Mutations in a minibinder against an Aquincola phosphoglycerate mutase family protein

Target sequence: MTHIMLIRHAEKPEDEADLSLSPRGWQRAGALVRFFAPVDAAAVRRHIEQPGHVFAARATDEHPSPRPRLTVEPLAEELGLQVDERFSASEPVSHVAQVLRLLSGPVVVSWRHDELPALANALLGREEAPTRWPDHRFDLVWVVHRTPGGWNFTQVPQRVLPGDATQGIARRLRSAAA

Starting binder sequence: MTREELLEELRRLAGIEDEEEFYEEAIRLYEEAREDFEEDPLKILAKAYGYLESPSDRRDFARIFIAFTRERRARR

Predicted complex (target, then binder):
Amino acid sequence: MTHIMLIRHAEKPEDEADLSLSPRGWQRAGALVRFFAPVDAAAVRRHIEQPGHVFAARATDEHPSPRPRLTVEPLAEELGLQVDERFSASEPVSHVAQVLRLLSGPVVVSWRHDELPALANALLGREEAPTRWPDHRFDLVWVVHRTPGGWNFTQVPQRVLPGDATQGIARRLRSAAA
Amino acid sequence: MTREELLEELRRLAGIEDEEEFYEEAIRLYEEAREDFEEDPLKILAKAYGYLESPSDRRDFARIFIAFTRERRARR
């Protein structure tokens, strides 16, 4: 089965002129190497698979930060993979989803939080992902994976740095009294 | 230097208790890594961090990220 594992780029510095990662962001980028490619079978996380493809939202004049690439570059290099930057976050999500669903093997996608809900829903073919990825969350994986019954959505907390949350992002229920 | 030698240098750096000695050594190692690998030392450090097995080692390496980030900014 093929897993498409979506992440937000790692933490950014408070200095808006600094387009790189913060110290914590670089720690996360490093920790993601063994998170996605564990050497110990006991460290394997459910729904997390070693990627055969790594995508990052390309920096553009509109969104000049290379943080999506920086976040996954240590992982890609360890695995002998190139970071695929053919799409910016401005690319229509239907086109991105179409390409990602056709890939053989698991995929990691490092993206911007503003566009992650739409991308996840395009991959699923329905509206199921949380409507927003919060500004303060960098520590989560949204997994879209194929089963015999269709495409499924799962949230996996990374839990790779001190202070990382243990829960995903709550989806609003249509009715709390349901 | 090799990746293993760099890991040993980073472990030695992480163990330096004197703050001034720590930052002096961090600056030296930053430049050596940059020159030897022709690569961003923060990315090199991130890859090394990914190989650490224990929480204690990961905690000890955290301040190196701060030091390397300061040095990178100082060179801009």
């Amino acid at each position: 089965m093929t897993h498409i594992m979506l992440i937000r780029h790692a933490e950014k510095p408070e200095d808006e002129a600094d387009l790189s990662l913060s110290p914590r962001g670089w720690q996360r980028a490093g920790a993601l190497v063994r998170f996605f490619a564990p050497v110990d079978a006991a460290a394997v996380r459910r729904h997390i698979e070693q990627p055969g493809h790594v995508f990052a939202a390309r920096a553009t004049d509109e969104h000049p930060s290379p943080r999506p690439r920086l976040t996954v570059e240590p992982l890609a290099e360890e695995l002998g993979l190139q970071v695929d930057e053919r799409f910016s976050a401005s690319e229509p999500v239907s086109h991105v989803a179409q390409v990602l669903r056709l890939l053989s093997g698991p995929v990691v996608v490092s993206w911007r939080h503003d566009e992650l809900p739409a991308l996840a829903n395009a991959l699923l073919g329905r509206e199921e992902a949380p409507t927003r990825w919060p500004d303060h969350r960098f520590d989560l994986v949204w997994v879209v994976h194929r089963t015999p019954g269709g495409w499924n959505f799962t949230q996996v907390p990374q839990r790779v740095l001190p202070g990382d949350a243990t829960q995903g992002i709550a989806r609003r229920l249509r009715s709390a009294a349901a | 230097m090799t990746r293993e030698e760099l890991l040993e240098e980073l472990r030695r750096l992480a163990g330096i208790e004197d703050e001034e000695e720590f930052y002096e050594e961090a600056i030296r190692l930053y430049e050596e890594a940059r020159e030897d690998f022709e690569e961003d030392p923060l990315k090199i450090l991130a890859k090394a961090y990914g190989y650490l097995e224990s929480p204690s080692d990961r905690r000890d390496f955290a301040r190196i990220f701060i030091a390397f980030t300061r040095e990178r900014r100082a060179r801009r």

The site is mostly helical, with the target's P23, W26, Q27 and P74 offering nonpolar surface beside its acidic E73, E77 and E78. The binder approaches with helices 3 and 4. All structures and outcomes here are model predictions, untested by experiment. Mutations are in the binder, and each mutant is compared with the current lead, initially the starting design.

The thing to know about L42W with K43Y is that the pair greatly weakens the predicted interaction. Both helix 3 residues originally rest against target W26, and K43 also forms salt bridges with target E73 and E77. The mutant cannot be placed reliably, so added bulk and lost charge are both possible causes.

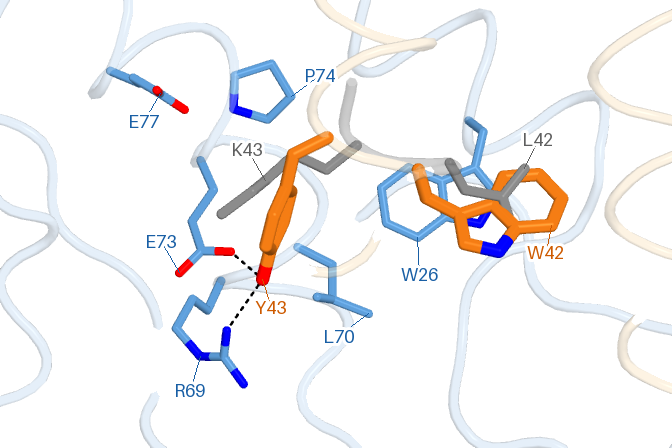
L42W and K43Y near target W26, E73 and E77, with old side chains gray, new ones orange and target residues blue. Throughout, dashed lines are the polar contacts of just the one model drawn; the text follows the consensus of the predictions, so the two can differ.

With D40N and T69S, the modelled grip tightens. Loop residue 40 still only grazes target W26, and the smaller S69 in helix 4 stays against target P23, while binder R72 and R73 lose contacts with target S20 and D15. The contacts do not explain the gain, though removing a negative charge near an acidic patch may help. This mutant becomes the current lead.

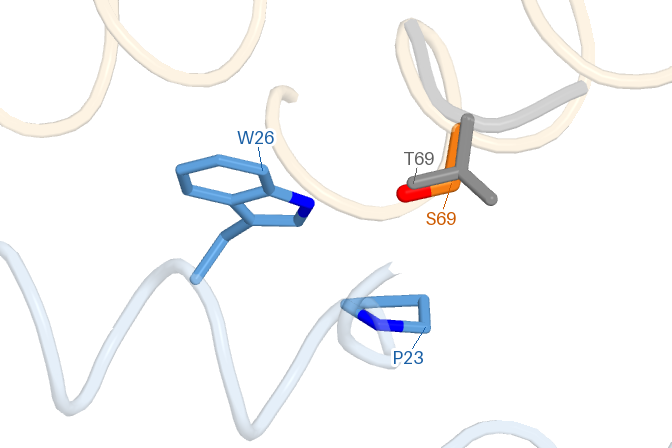
T69S beside target P23 and W26.

Y51K probably makes a worse binder, by prediction. In helix 3, Y51 lies against target E78 and hydrogen-bonds to it. Lysine substitutes a salt bridge and adds a backbone hydrogen bond to target R34, but binder K43 and A46 lose touch with target E77 and P74. The new charge pair apparently does not cover those losses.

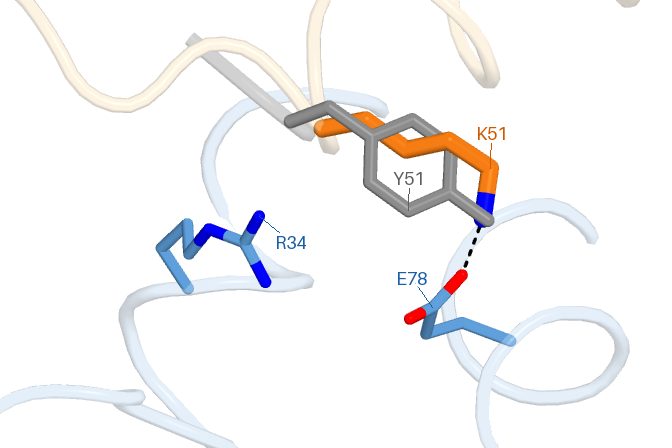
Y51K with target R34 and E78.

L42I with E53F pushes predicted binding sharply downward. L42 normally meets target W26, whereas loop residue E53 has no steady partner. No dependable complex emerges, leaving the effects of a branched isoleucine and a new aromatic ring unresolved.

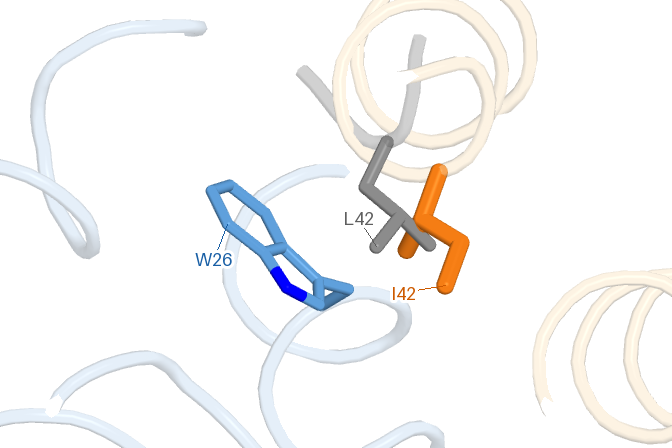
L42I next to target W26.

The notable point about L13I is that it greatly weakens the computed interaction. Neither side chain at this helix 1 position steadily touches the target, yet binder K43, A46 and R76 lose packing against target E77, P74 and D18. The altered branching may disturb how the binder's helices fit together.

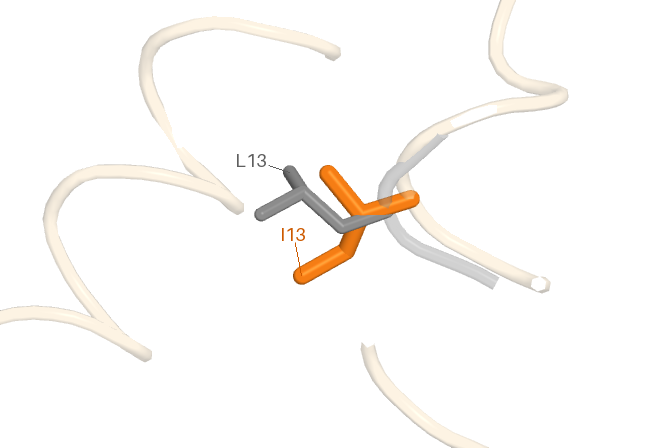
L13I, with no target residue close enough to draw.

The predicted grip of the G50A mutant tightens. Glycine in helix 3 only brushes target G30 and R34, while alanine nestles against target V33 and makes a backbone hydrogen bond to R34. The methyl group plausibly fills a small gap and steadies the helix. G50A joins the current lead.

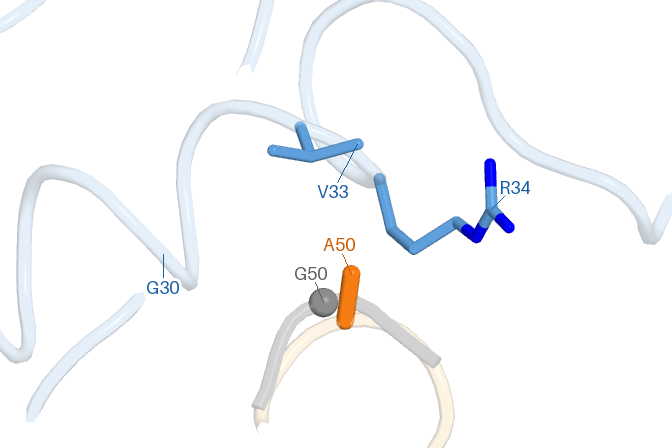
G50A among target G30, V33 and R34.

N40E, L42I, A46V and Y49H together yield what is predicted to be a much worse binder. E40 has no steady contact, I42 still meets target W26, and V46 reaches both W26 and target P74. In helix 3, H49 keeps tyrosine's hydrogen bond to target Q27 but gives up target G30 and A31. Binder K43 also loses its salt bridge to target E77. New contacts from binder P55 to target V160 and L161 suggest a shifted pose, but no single mutation can be blamed.

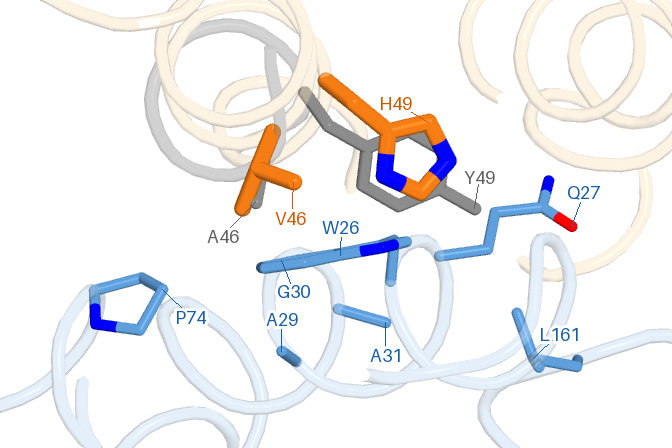
Y49H and A46V near target W26, Q27, G30, A31 and P74.

Y49I with R72Y drives modelled binding steeply downward. Y49 spans target Q27, G30 and A31, whereas isoleucine reaches only G30 and cannot hydrogen-bond through its side chain. In helix 4, R72 trades a salt bridge with target D18 for a tyrosine that skims target S20. Either loss could matter.

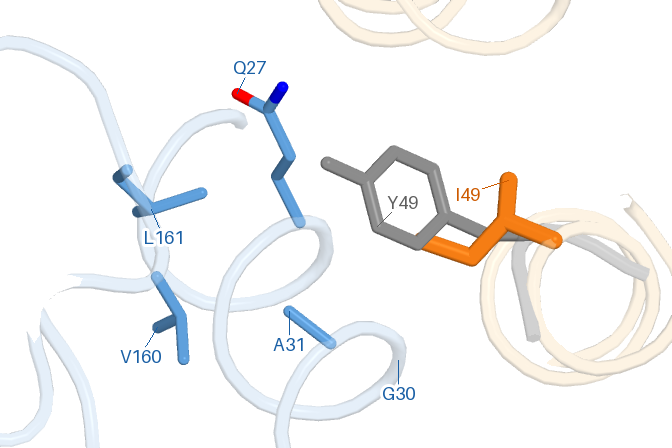
Y49I facing target Q27, G30 and A31.

The main point about L42A with R76K is that the pair severely weakens the predicted interaction. Alanine removes most of the side chain that meets target W26, and lysine replaces the terminal arginine paired with target D15 and D18. The mutant has no trustworthy pose. Since lysine preserves the charge, lost hydrophobic contact is a plausible but unisolated cause.

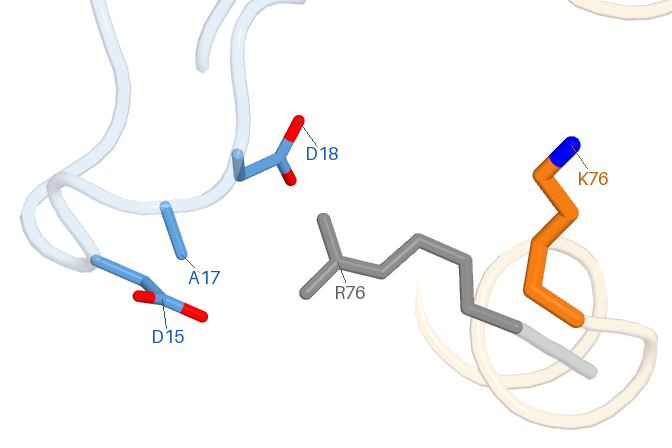
R76K near target D15, A17 and D18.

With A14L, the computed grip loosens greatly. This helix 1 position has no steady target contact before or after. Binder A46 shifts from target P74 to W26, while binder K43 and F65 lose packing against target E77 and P23. The larger side chain may crowd the fold and displace the binding helices.

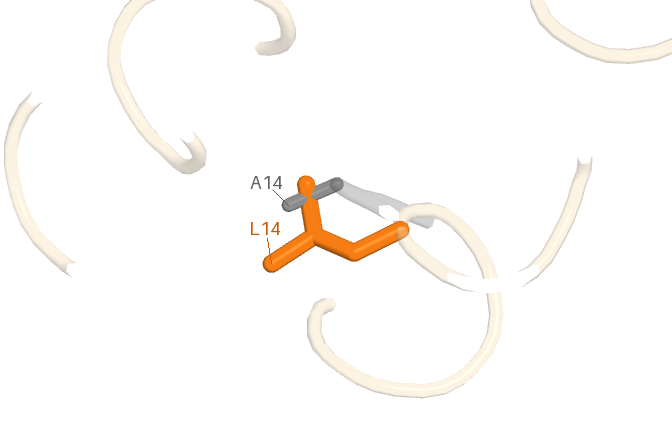
A14L, with no target residue within drawing range.

N40Y with K43F is predicted to give a worse binder. Y40 finds no steady partner. F43 lies against target E73, P74 and E77, but lacks lysine's salt bridges and its contact with target W26. Although binder E39 and K47 gain packing against W26 and E77, respectively, a neutral ring seems a poor match for this acidic patch.

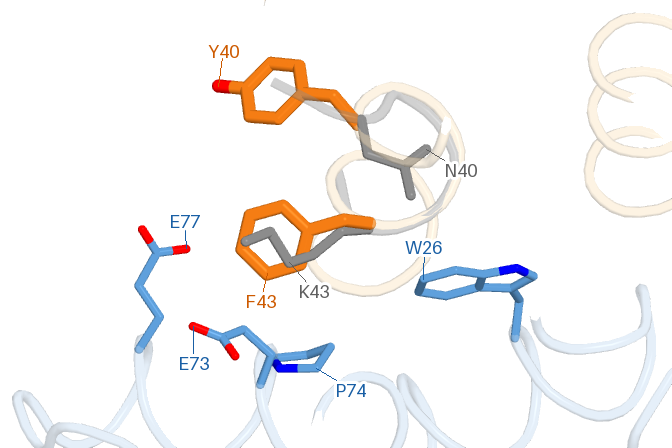
K43F and N40Y around target W26, E73, P74 and E77.

I44V, D57E, A62T and I66F together push predicted binding upward. Positions 44 and 57 remain without steady target contacts. In helix 4, T62 hydrogen-bonds to target Q27, which alanine hardly reached, and F66 takes over isoleucine's contact with target P23. The hydroxyl and a ring against proline are both plausible contributors, though neither is tested alone. All four mutations enter the current lead.

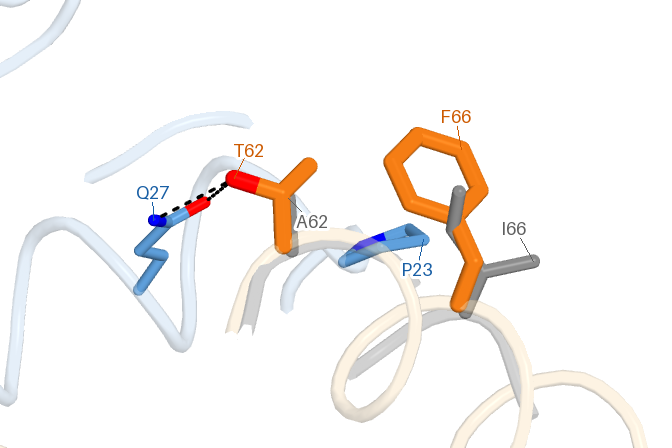
I66F and A62T with target P23 and Q27.

What matters about A46F with F66V is that the pair greatly weakens the modelled interaction. A46 in helix 3 sits against target P74, and F66 against target P23. The mutant's placement is uncertain. Phenylalanine may overfill the first space, and valine may underfill the second.

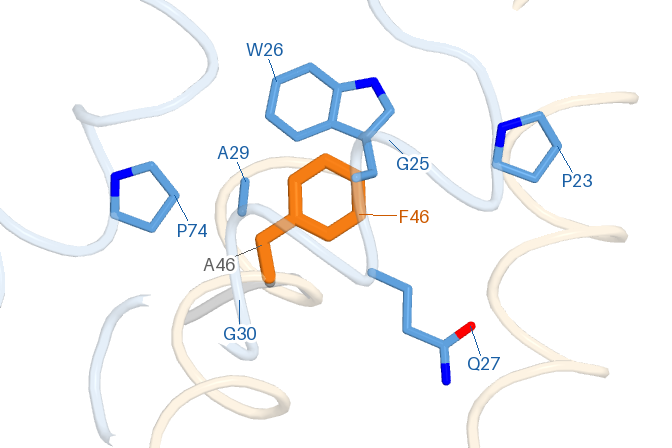
A46F laid onto the earlier design's pose, near target W26, G30 and P74.

With E39A, Y49D, Y51K and R76K, the predicted grip loosens. A39 removes a negative loop charge near target E77, and D49 and K51 form salt bridges with target R34 and E78. However, Y49's contacts with target Q27, G30 and A31 disappear, K76 gives up arginine's salt bridge to target D18, and binder A46 leaves target P74. As with Y51K alone, new charge pairs appear not to offset lost packing.

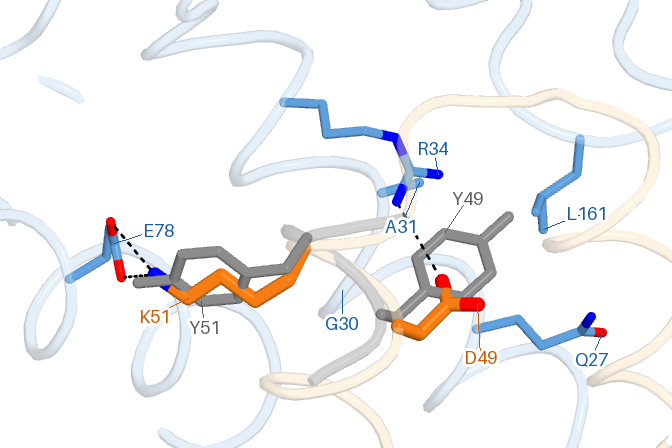
Y49D and Y51K near target Q27, G30, A31, R34 and E78.

E39Q with Y51Q is probably a neutral change for computed binding. Q39 removes the like charge near target E77, and Q51 preserves the hydrogen bond to target E78. Packing by the tyrosine ring is lost, as is that of binder A46 and K47 against target P74 and E78. Gains and losses may cancel, and the current lead stays.

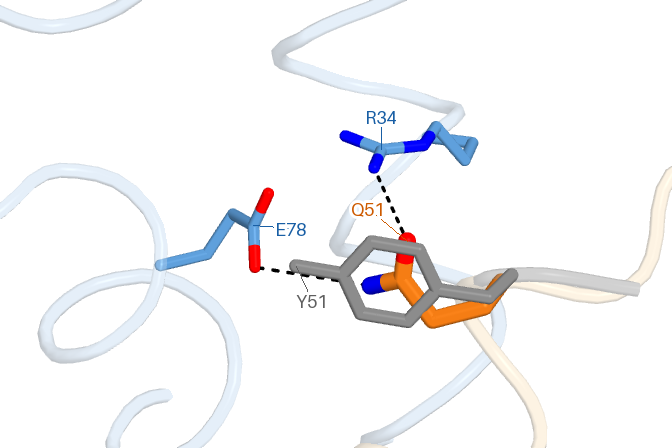
Y51Q beside target R34 and E78.

The best design carries D40N, I44V, G50A, D57E, A62T, I66F and T69S. It has a confidently modelled interface and is predicted to bind far better than the start.

Final binder sequence: MTREELLEELRRLAGIEDEEEFYEEAIRLYEEAREDFEENPLKVLAKAYAYLESPSERRDFTRIFFAFSRERRARR

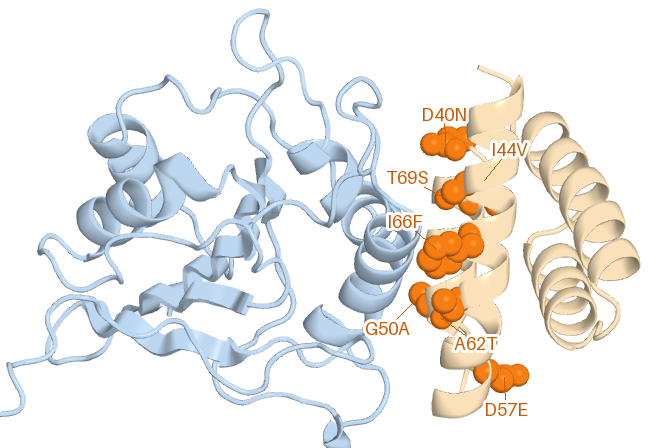
The final complex, with the target pale blue, the binder pale orange and side chains that differ from the start as orange spheres.

Against this target, the predictions favor binder L42 and F65 against target W26, F66 and S69 against target P23, and small alanines at 46 and 50 against target P74 and V33. They favor Y49 spanning target Q27, G30 and A31, with a hydroxyl at binder 62 also engaging Q27. Positive binder side chains suit the acidic patches: K43 and K47 by target E73 and E77, and R72 and R76 by target D18. Binder position 51 favors a neutral hydrogen-bond donor to target E78, with tyrosine retained and glutamine tolerated alongside E39Q. Much of this evidence comes from combined mutations or unchanged contacts. The predictions disfavor aromatic rings at binder 43 and 46, replacing L42 or Y49, trading packing for salt bridges, and reshaping or enlarging helix 1 residues 13 and 14, even though these lie off the interface.